The target was the outer membrane lipoprotein Blc from Neisseriales, and the sequence used may represent one domain of it. The binding site lay mostly on loops and combined exposed hydrophobic side chains with several basic ones.

Target sequence: MKSLLLIFLSVAGSCFAAESSTSLSSAAVGNESGKIVAINDFAVDKYMGKWFEIARLPAYFEKRCVAPITIEYAHKGDEIQVTNSCATLSGDLYTRDGIAYLSESNLNGDGRLVVTSFPAWLRWTHLGLSDYWVIYADASYTMVASPDKKYLWIFSREETPALEDIQRLISLAEKQGFDISKLIFNYPSYYAK

Starting binder, a helical miniprotein of 88 residues: MSPKEKVEKLLKILKEAIKLLEERQKKTGKPLSPEEKKIINDILEFLEDLFDYTEFEAKNGDISKEEAKELLAAIRKMEDHFKKKFMN

A model of the two together, with the target as the first chain:
């Protein structure tokens, strides 16, 4: 039997484990005027897939939504297919489709996107375009906002993430000048009143 | 562009789209195409979104209460007209 020969080599480094420790470097950089800042390094491919909405500022298109509320991103050519889904109180599933793409001002791969749910025959108006800035992203969490601070979302890969992590994200949003007193939490355990 | 101006522009565009669908239907006498049926459904969904948007902006104070009352009435009037023409 040849069990004498051992090999050995291992590149111990799934370097992937180190990635989570650098998650906040881009989101920590805000300008001193109190304007929000999109993240500098937006890894579009790693952003794809499903996210659970944990909290938001009031949004007119979610007023009937109850948990679970999800958003899913998928590549579709040069665009990103966006699918919003939520439950309603009656137990029905409500789904809305849209598209996202990099902002034309996005020359450096930052987190400035544009999103629309307008049908294709209305997109020529440019009236349905919304600035959609990724202001925080790591493997587990993302925060998205409008530059006027009217909209804010806190998303997680997990439906019920740790409270401490959500509290840190809220603190980051507050430092950028969002009114966190108006946050709506989709799960009772996060509700601070 | 203010939220009020956006709603007003979109209402004008929807009014023109509805007019064109009516004219084509009268002119050709043909059944609605799959593309036209999709546009009709899009218009219905869009009118409800515009209503909700207008209410939201009024609640935020970005559209005055008086202006919102007029816009919401116009949106409902257009919706009722559209349903009468295309949903029966």
């Amino acid at each position: 039997m040849k069990s004498l020969l051992l090999i050995f080599l291992s590149v111990a480094g799934s370097c992937f484990a180190a990635e989570s420790s650098t998650s906040l470097s881009s989101a920590a950089v805000g300008n001193e005027s109190g304007k929000i800042v999109a993240i500098n390094d937006f890894a579009v491919d790693k952003y794809m897939g499903k996210w659970f909405e944990i909290a938001r500022l009031p949004a007119y298109f979610e007023k009937r939504c109850v948990a679970p509320i999800t958003i899913e991103y998928a590549h579709k050519g040069d665009e990103i297919q966006v699918t919003n889904s939520c439950a309603t109180l009656s137990g029905d599933l409500y789904t809305r489709d849209g598209i996202a793409y990099l902002s034309e001002s996005n020359l450096n791969g930052d987190g400035r996107l544009v999103v629309t749910s307008f049908p294709a025959w209305l997109r020529w108006t440019h009236l349905g375009l919304s600035d959609y800035w990724v202001i925080y992203a790591d493997a587990s969490y993302t925060m998205v906002a409008s530059p006027d601070k009217k909209y804010l979302w806190i998303f997680s890969r997990e439906e019920t993430p740790a409270l401490e992590d959500i509290q840190r994200l809220i603190s980051l949003a507050e430092k950028q000048g969002f009114d966190i007193s108006k946050l709506i939490f989709n799960y009772p355990s996060y509700y601070a009143k | 562009m203010s939220p009020k101006e956006k709603v007003e522009k979109l209402l004008k565009i929807l009014k023109e789209a509805i007019k064109l669908l009516e004219e084509r239907q009268k002119k050709t006498g043909k059944p609605l195409s799959p593309e036209e049926k999709k546009i009709i459904n899009d218009i219905l969904e869009f009118l409800e979104d515009l209503f909700d948007y207008t209410e939201f902006e009024a609640k935020n104070g970005d559209i005055s209460k008086e202006e919102a009352k007029e816009l919401l009435a116009a949106i409902r009037k257009m919706e009722d007209h559209f349903k009468k023409k295309f949903m029966n």

All structures were modelled, and each outcome reflects a computed assessment of the interface rather than an affinity measurement. Every round applied several swaps to the running best binder and was compared with it.

Round 1 combined p.Lys9Ala, p.Ile18Thr, p.Tyr53Phe and p.Glu70Ala. Binder Lys9 had rested against target Leu127 and Tyr53 against target Tyr60, while the others had no stable contact. The set was predicted to be neutral and was not kept. Ala9 only grazed its partner, but Phe53 still met target Tyr60, suggesting that the binder's hydroxyl was dispensable.

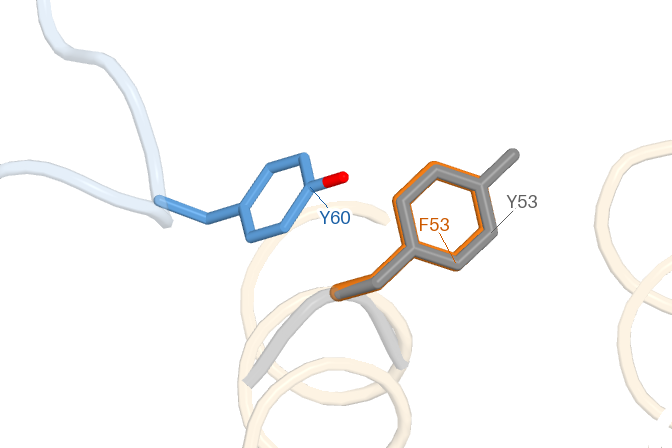
The p.Tyr53Phe swap beside target Tyr60, with the old side chain gray, the new one orange and target residues blue. The close-ups each come from a single predicted structure, whose polar contacts are dashed; the description keeps to bonds found in a majority of the models.

Round 2 made p.Leu10Tyr, p.Ile39Val, p.Phe46Ile and p.Asn60Leu. On the target, the old residues had touched Phe118 and Leu127 (position 10), Trp121 (39), Phe118 and Leu122 (46) and, faintly, Lys150 (60). Predicted affinity was essentially unchanged, and the running best stood. In a shifted pose, Tyr10 added target Phe8 and a hydrogen bond to the target Gly128 backbone, while Ile46 met only target Pro119. Gains and losses may have cancelled.

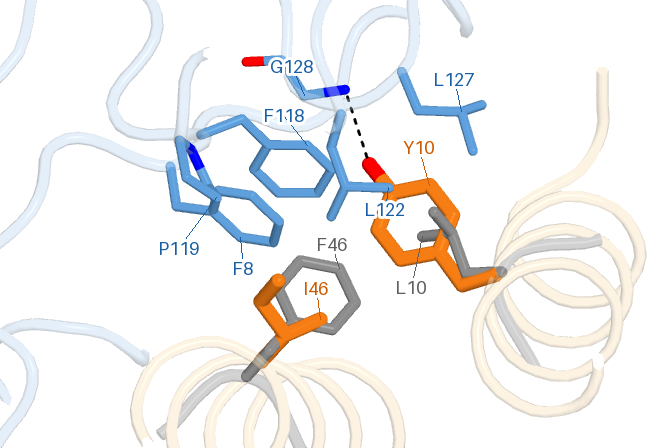
The p.Leu10Tyr and p.Phe46Ile swaps with target Phe8, Phe118, Pro119, Leu122, Leu127 and Gly128.

Round 3 introduced p.Ile43Val, p.Tyr53Arg and p.Asp62Glu, at positions that had contacted target Trp121, Tyr60 and Lys150, respectively. The variant was predicted to bind about equally well and was set aside. Each new residue kept its partner despite a change of pose, and Glu62 preserved the salt bridge. Position 53 apparently did not need a ring, since arginine's long chain could also lie against the target tyrosine.

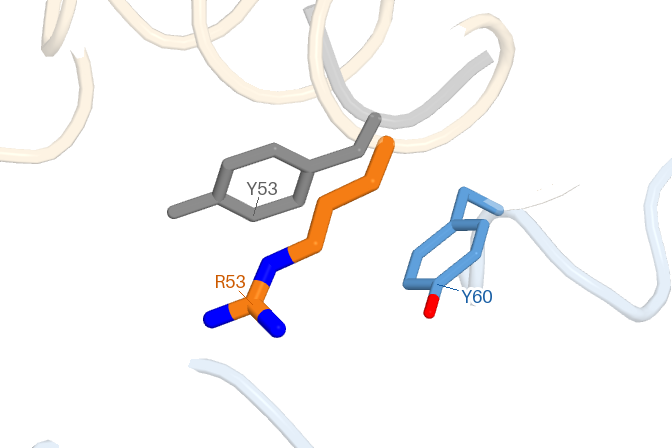
The p.Tyr53Arg swap next to target Tyr60.

Round 4 brought p.Glu45Gln and p.Leu47Tyr in the second helix and p.Ala74Arg in the third. None of the old residues had consistently touched the target. Predicted affinity increased, and this variant became the running best. The pose moved, and Gln45 packed against and hydrogen-bonded to target Tyr94, on a strand. That amide contact was a plausible source of the gain, although Tyr47 and Arg74, both still off the interface, could have acted through the binder's fold.

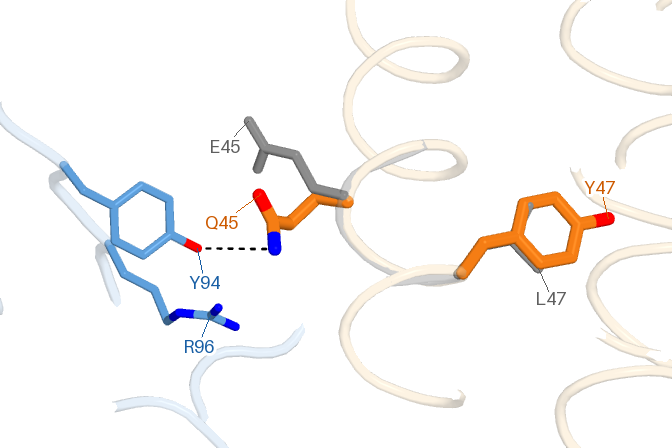
The p.Glu45Gln and p.Leu47Tyr swaps with target Tyr94 and Arg96.

Round 5 tested p.Lys9Ala, p.Leu44Val and p.Asn60Asp. Lys9 had lain against target Leu127, Asn60 had brushed target Lys150, and Leu44 had no regular partner. The combination was predicted to impair binding and was dropped. Asp60 formed a salt bridge with target Lys150, but Ala9 scarcely reached target Leu127, and binder Glu48 lost a bridge to target Arg64 as the pose changed. Valine, which suits helices less well than leucine, may have disturbed the second helix.

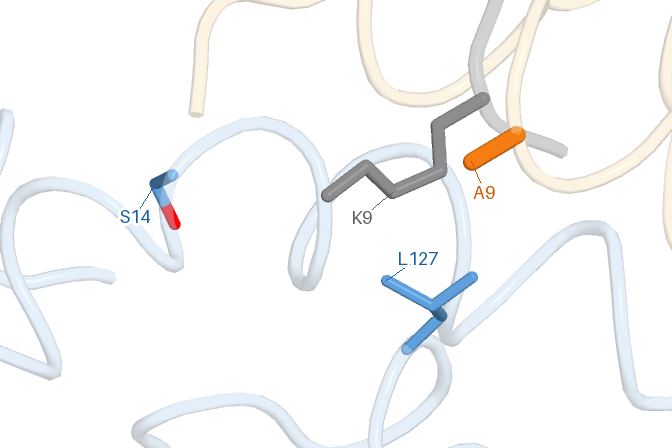
The p.Lys9Ala swap with target Ser14 and Leu127.

Round 6 applied p.Leu14Arg, p.Glu36Leu, p.Asp52Gly and p.Glu57Arg. Leu14 and Glu36 had skimmed target Trp121 and Ser3, respectively. Asp52 had packed against target Tyr60 and paired with target Lys63 and Arg64, while Glu57 had paired with target Lys150. Predicted affinity decreased sharply, and the variant was discarded. No reliable pose emerged, so its contacts could not be read. Removing acids opposite basic residues, placing glycine in a helix and charging a hydrophobic position could all have contributed.

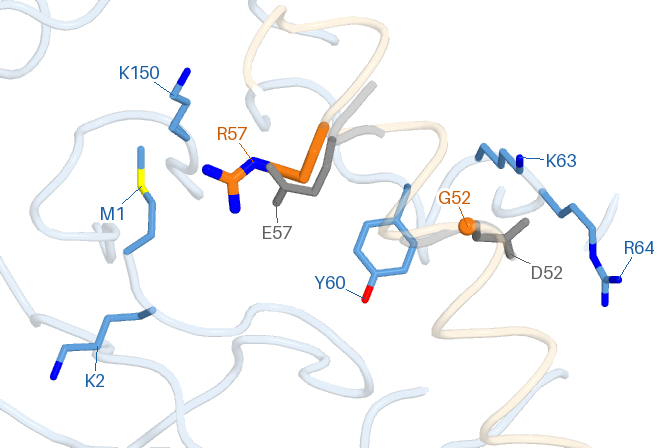
The p.Asp52Gly and p.Glu57Arg swaps, with target residues including Tyr60, Lys63, Arg64 and Lys150.

Round 7 comprised p.Leu20Gln, p.Glu48Asp and p.Asp62Ser. Leu20 had touched target Ile7, and Glu48 and Asp62 had formed salt bridges with target Arg64 and Lys150, respectively. This design was predicted to bind more weakly and was not retained. The binder moved, and none of the new residues held a contact. Aspartate was probably too short to reach the arginine, though the cost could not be assigned to any one swap.

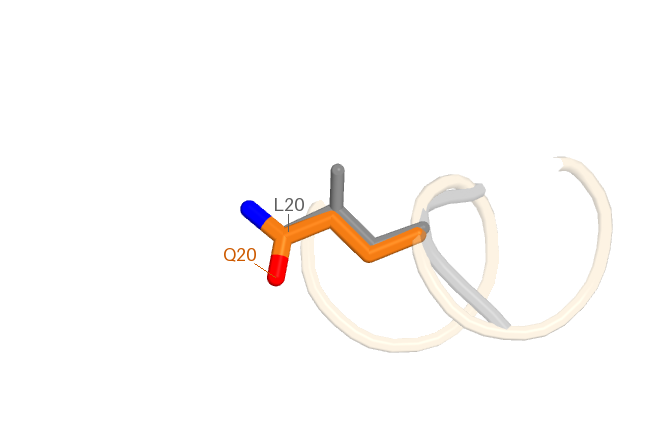
The p.Leu20Gln swap, with no target residue near enough to be drawn.

Round 8 joined p.Ala17Val, p.Lys27Arg, p.Phe46Leu and p.Tyr53Met. Ala17 had met target Trp121, Phe46 target Phe118 and Leu122, and Tyr53 target Tyr60; Lys27 had no partner. These swaps were predicted to improve binding and were all carried forward. In the adjusted pose, Leu46 reached target Phe118, Pro119, Trp121 and Leu122, Val17 and Met53 kept their partners, and binder Gln45 gained target Arg96. Leucine may have fitted this hydrophobic loop better than a rigid ring, but it was not tested alone.

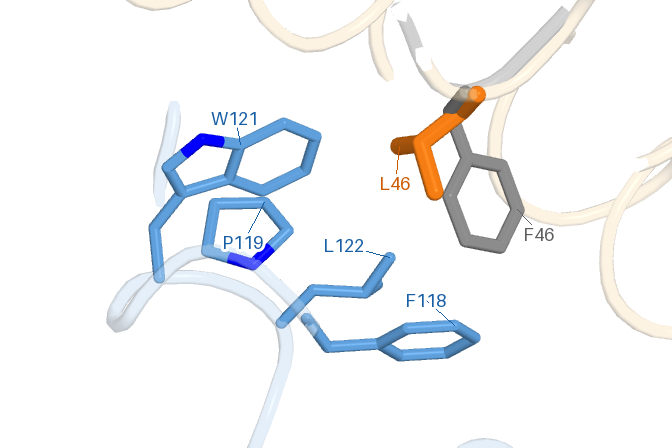
The p.Phe46Leu swap among target Phe118, Pro119, Trp121 and Leu122.

Round 9 made p.Ile13Leu, p.Leu14Gln and p.Ile43Val. Ile13 had packed against target Thr125 and Ile43 against target Trp121, which Leu14 had lightly touched. The result was predicted to bind far worse and was rejected. Leu13 switched to target Leu122, Gln14 made no contact and Val43 barely reached the tryptophan. Binder Lys9 gained a hydrogen bond to the target Thr125 backbone, but Met1, Leu10 and Gln45 lost contacts as the pose shifted. Because p.Ile43Val had been tolerated in round 3, the swaps in the first helix were the likelier cause.

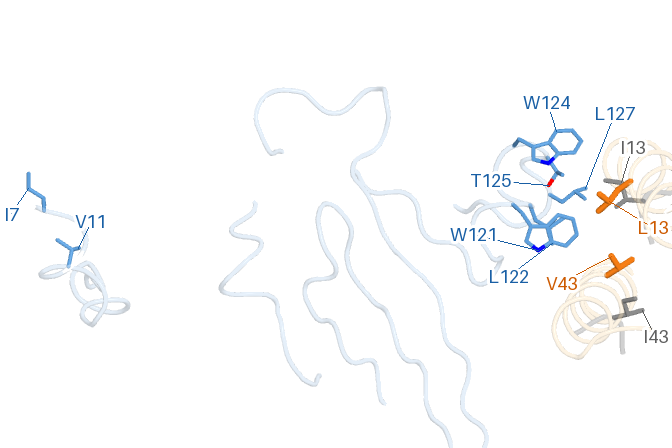
The p.Ile13Leu and p.Ile43Val swaps, with target residues including Trp121, Leu122 and Thr125.

Round 10 combined p.Lys19Ala, p.Lys30Glu and p.Glu48Gln. Only Glu48 had engaged the target, through its salt bridge with Arg64. No appreciable change in affinity was predicted, and the running best remained. Gln48 still lay against the arginine, suggesting that reach mattered more than charge at this position.

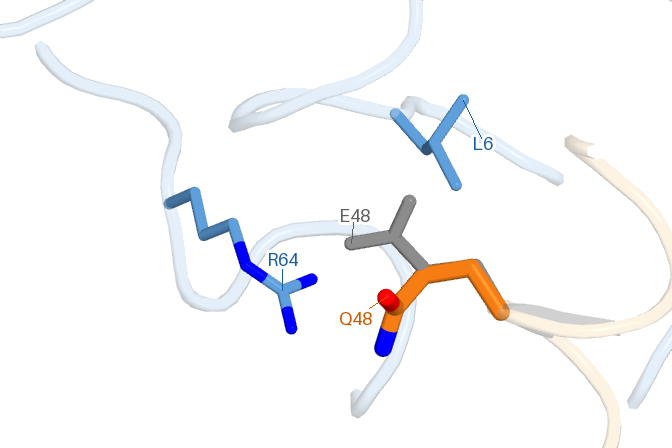
The p.Glu48Gln swap with target Leu6 and Arg64.

Round 11 introduced p.Lys59Ala, p.Asn60Asp and p.His81Ala, of which only Asn60 had approached the target, at Lys150. The swaps were predicted to be neutral and were not adopted. Asp60 bridged to that lysine and binder Phe56 also met it, while Ile13 lost target Thr125 in the altered pose. As in round 5, an extra salt bridge here came with no net gain, perhaps because binder Glu57 and Asp62 already served the same lysine.

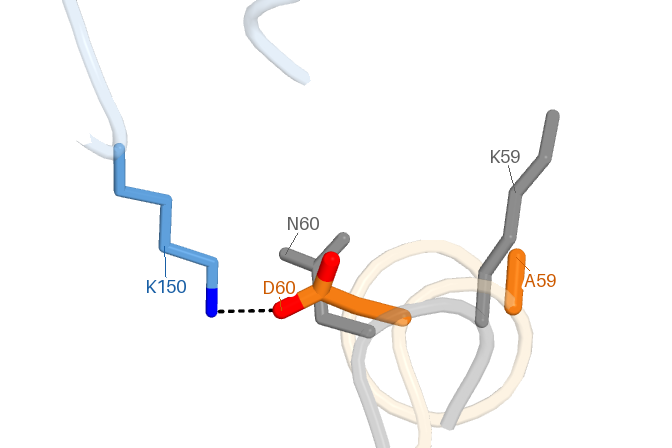
The p.Asn60Asp and p.Lys59Ala swaps near target Lys150.

Round 12 tested p.Val17Phe, p.Leu20Tyr and p.Ile43Leu. Val17 and Ile43 had both contacted target Trp121, whereas Leu20 had no stable partner in this running best. Predicted affinity decreased, so the swaps were abandoned. Phe17 and Leu43 still touched the tryptophan, and Tyr20 remained unengaged. The contacts did not explain the decrease, although the changed pose might have reflected crowding by the larger rings.

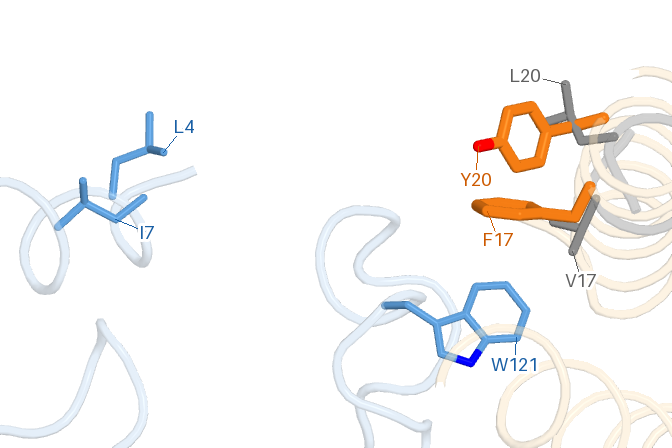
The p.Val17Phe and p.Leu20Tyr swaps with target Leu4, Ile7 and Trp121.

Round 13 applied p.Ile13Val, p.Leu46Tyr, p.Glu55His and p.Glu57Asp. Ile13 had met target Thr125, Leu46 the target's hydrophobic loop, and Glu55 and Glu57 target Lys63 and Lys150, respectively. The set was predicted to be strongly deleterious and was dropped. Val13 and Asp57 kept their partners, but His55 lost the salt bridge. Tyr46 hydrogen-bonded to the target Ser117 backbone yet no longer touched target Trp121, and binder Asp42 lost target Pro119 as the pose moved. A bulky polar ring in the loop and the missing charge pair were both plausible causes.

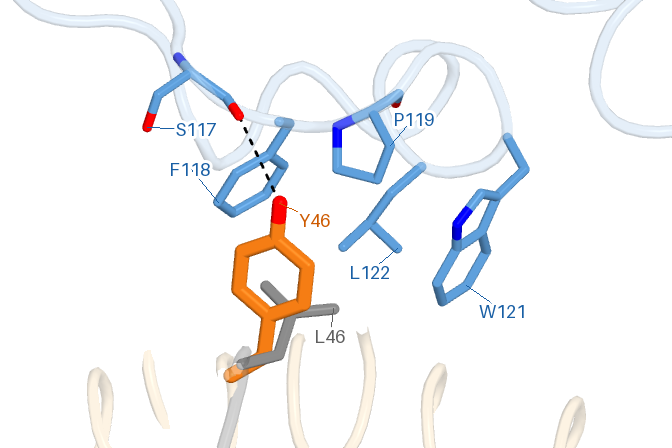
The p.Leu46Tyr swap with target Ser117, Phe118, Pro119, Trp121 and Leu122.

Round 14 comprised p.Met1Leu, p.Leu21Phe and p.Ile39Met. Met1 had rested on target Leu127 and Ile39 on target Trp121; Leu21 had no partner. Binding was predicted to stay much the same, and nothing was carried forward. Leu1 hardly reached target Leu127, while Met39 maintained the tryptophan contact. Together with round 2, this suggested that position 39 accepted varied hydrophobic side chains.

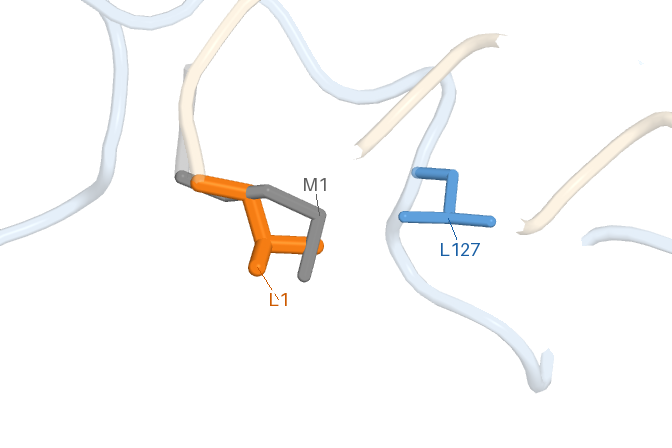
The p.Met1Leu swap beside target Leu127.

Round 15 brought p.Ile13Leu, p.Glu48Arg, p.Asp49Gln and p.Asp52Glu. Ile13 had touched target Thr125, and the acids had bridged to target Arg64 (Glu48), Arg96 (Asp49) and both Lys63 and Arg64 (Asp52). The variant was predicted to bind worse and was discarded. Leu13 spread across target Leu122, Trp124 and Thr125, but Arg48 made no contact, Gln49 formed only a hydrogen bond with target Arg96, and Glu52 lost target Lys63. Binder Gln45 also left target Arg96. Poorer charge matching probably contributed, although every variant that altered Ile13 had also fared worse in the predictions.

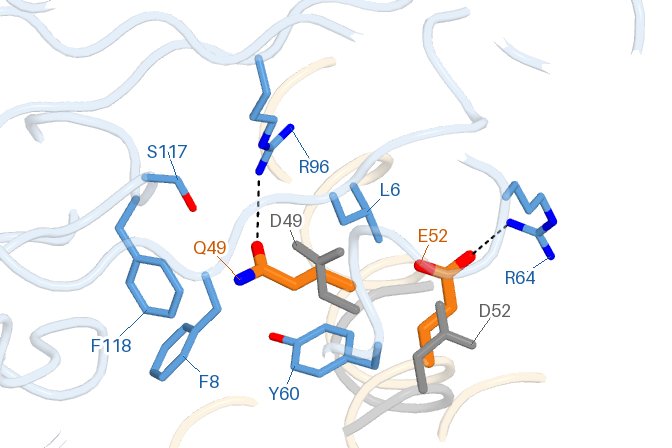
The p.Asp49Gln and p.Asp52Glu swaps, with target residues including Tyr60, Arg64 and Arg96.

Round 16 made p.Lys9Ala, p.Gln25Met, p.Glu48Gln and p.Asn88Gln. Lys9 had contacted target Leu127 and Glu48 target Arg64, while the others lacked partners. Predicted affinity held steady, as did the running best. The pose shifted and Ala9 kept only a faint contact, but Gln48 again lay against the arginine, supporting the inference from round 10.

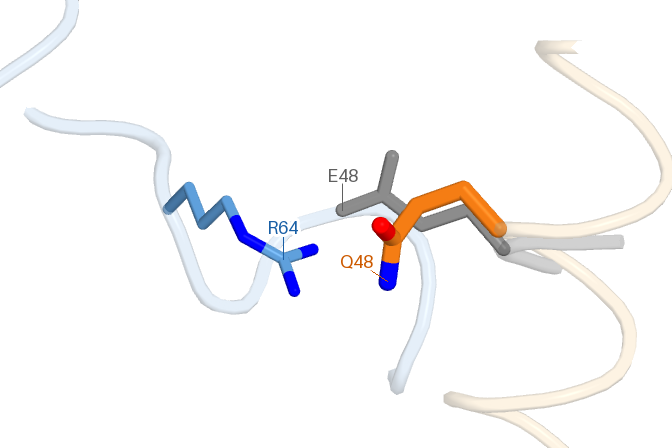
The p.Glu48Gln swap next to target Arg64.

Round 17 combined p.Lys9Ala, p.Ser33Thr and p.Glu70Ala. Of these residues, only Lys9 had touched the target, at Leu127. The predicted effect was neutral, and the variant was set aside. Ala9 again largely gave up that contact in a shifted pose. This repeated tolerance, with round 11, pointed to p.Leu44Val as the likeliest liability in round 5.

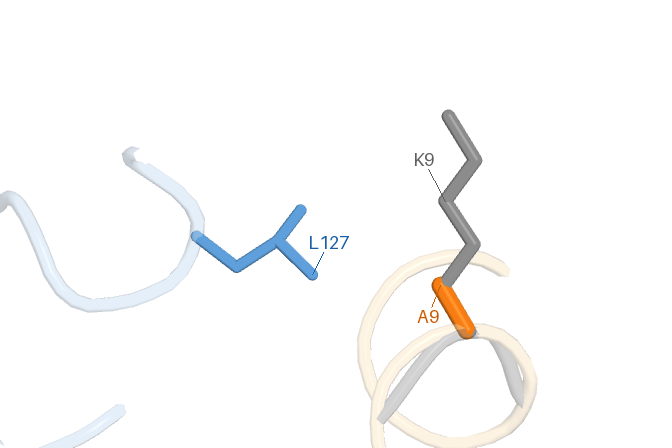
The p.Lys9Ala swap beside target Leu127.

Round 18 tested p.Arg27Leu, p.Asn60Gln and p.Asp62Gln. Arg27 had no partner, Asn60 had grazed target Lys150, and Asp62 had formed a salt bridge with it. The design was predicted to bind no differently and was not kept. None of the new residues held a contact, though binder Phe56 met the lysine as the pose moved. The Asp62 bridge therefore seemed dispensable with Glu57 still present, making its loss an unlikely sole explanation for round 7.

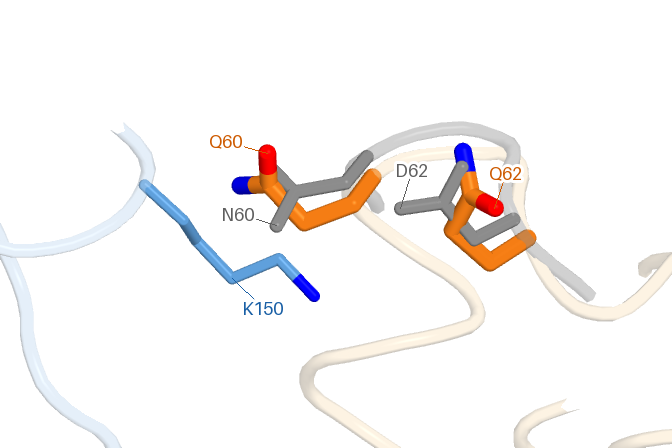
The p.Asp62Gln and p.Asn60Gln swaps near target Lys150.

The best design overall came from round 8 and carried p.Ala17Val, p.Lys27Arg, p.Glu45Gln, p.Phe46Leu, p.Leu47Tyr, p.Tyr53Met and p.Ala74Arg. It was predicted to bind far more tightly than the starting design, with a confidently modelled interface.

Final binder sequence: MSPKEKVEKLLKILKEVIKLLEERQKRTGKPLSPEEKKIINDILQLYEDLFDMTEFEAKNGDISKEEAKELLARIRKMEDHFKKKFMN

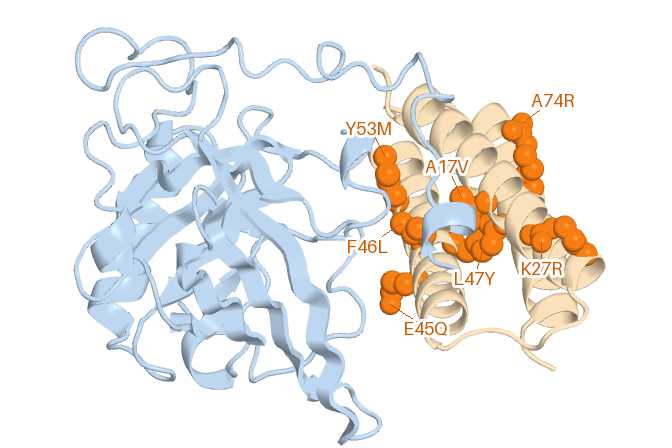
The whole final complex, with the target pale blue, the binder pale orange and side chains that differ from the start shown as orange spheres.

Although no swap was tested alone, the predictions favored moderately sized aliphatic side chains around the target's Phe118, Pro119, Trp121 and Leu122. Binder Leu46 sat at the center of this patch, supported by Leu10, Val17, Ile39 and Ile43, with Asp42 hydrogen-bonded to the tryptophan and Ile13 against target Thr125. They also favored acids facing the target's basic residues: Asp49 opposite Arg96, Asp52 and Glu55 opposite Lys63, and Glu57 opposite Lys150. Position 48 accepted glutamate or glutamine beside target Arg64, and Gln45 supplied an amide for target Tyr94. Target Tyr60 was covered by binder Phe56, which was never varied, and by Met53, at a position that tolerated several long or aromatic side chains.

The predictions disfavored combinations that replaced binder Ile13, made position 14 polar, put phenylalanine at 17 or tyrosine at 46, placed aspartate or arginine at 48, or stripped the acids at 49, 52, 55 or 57. Binder Lys9 and Asp62 appeared replaceable, and an additional acid facing target Lys150 brought no predicted benefit.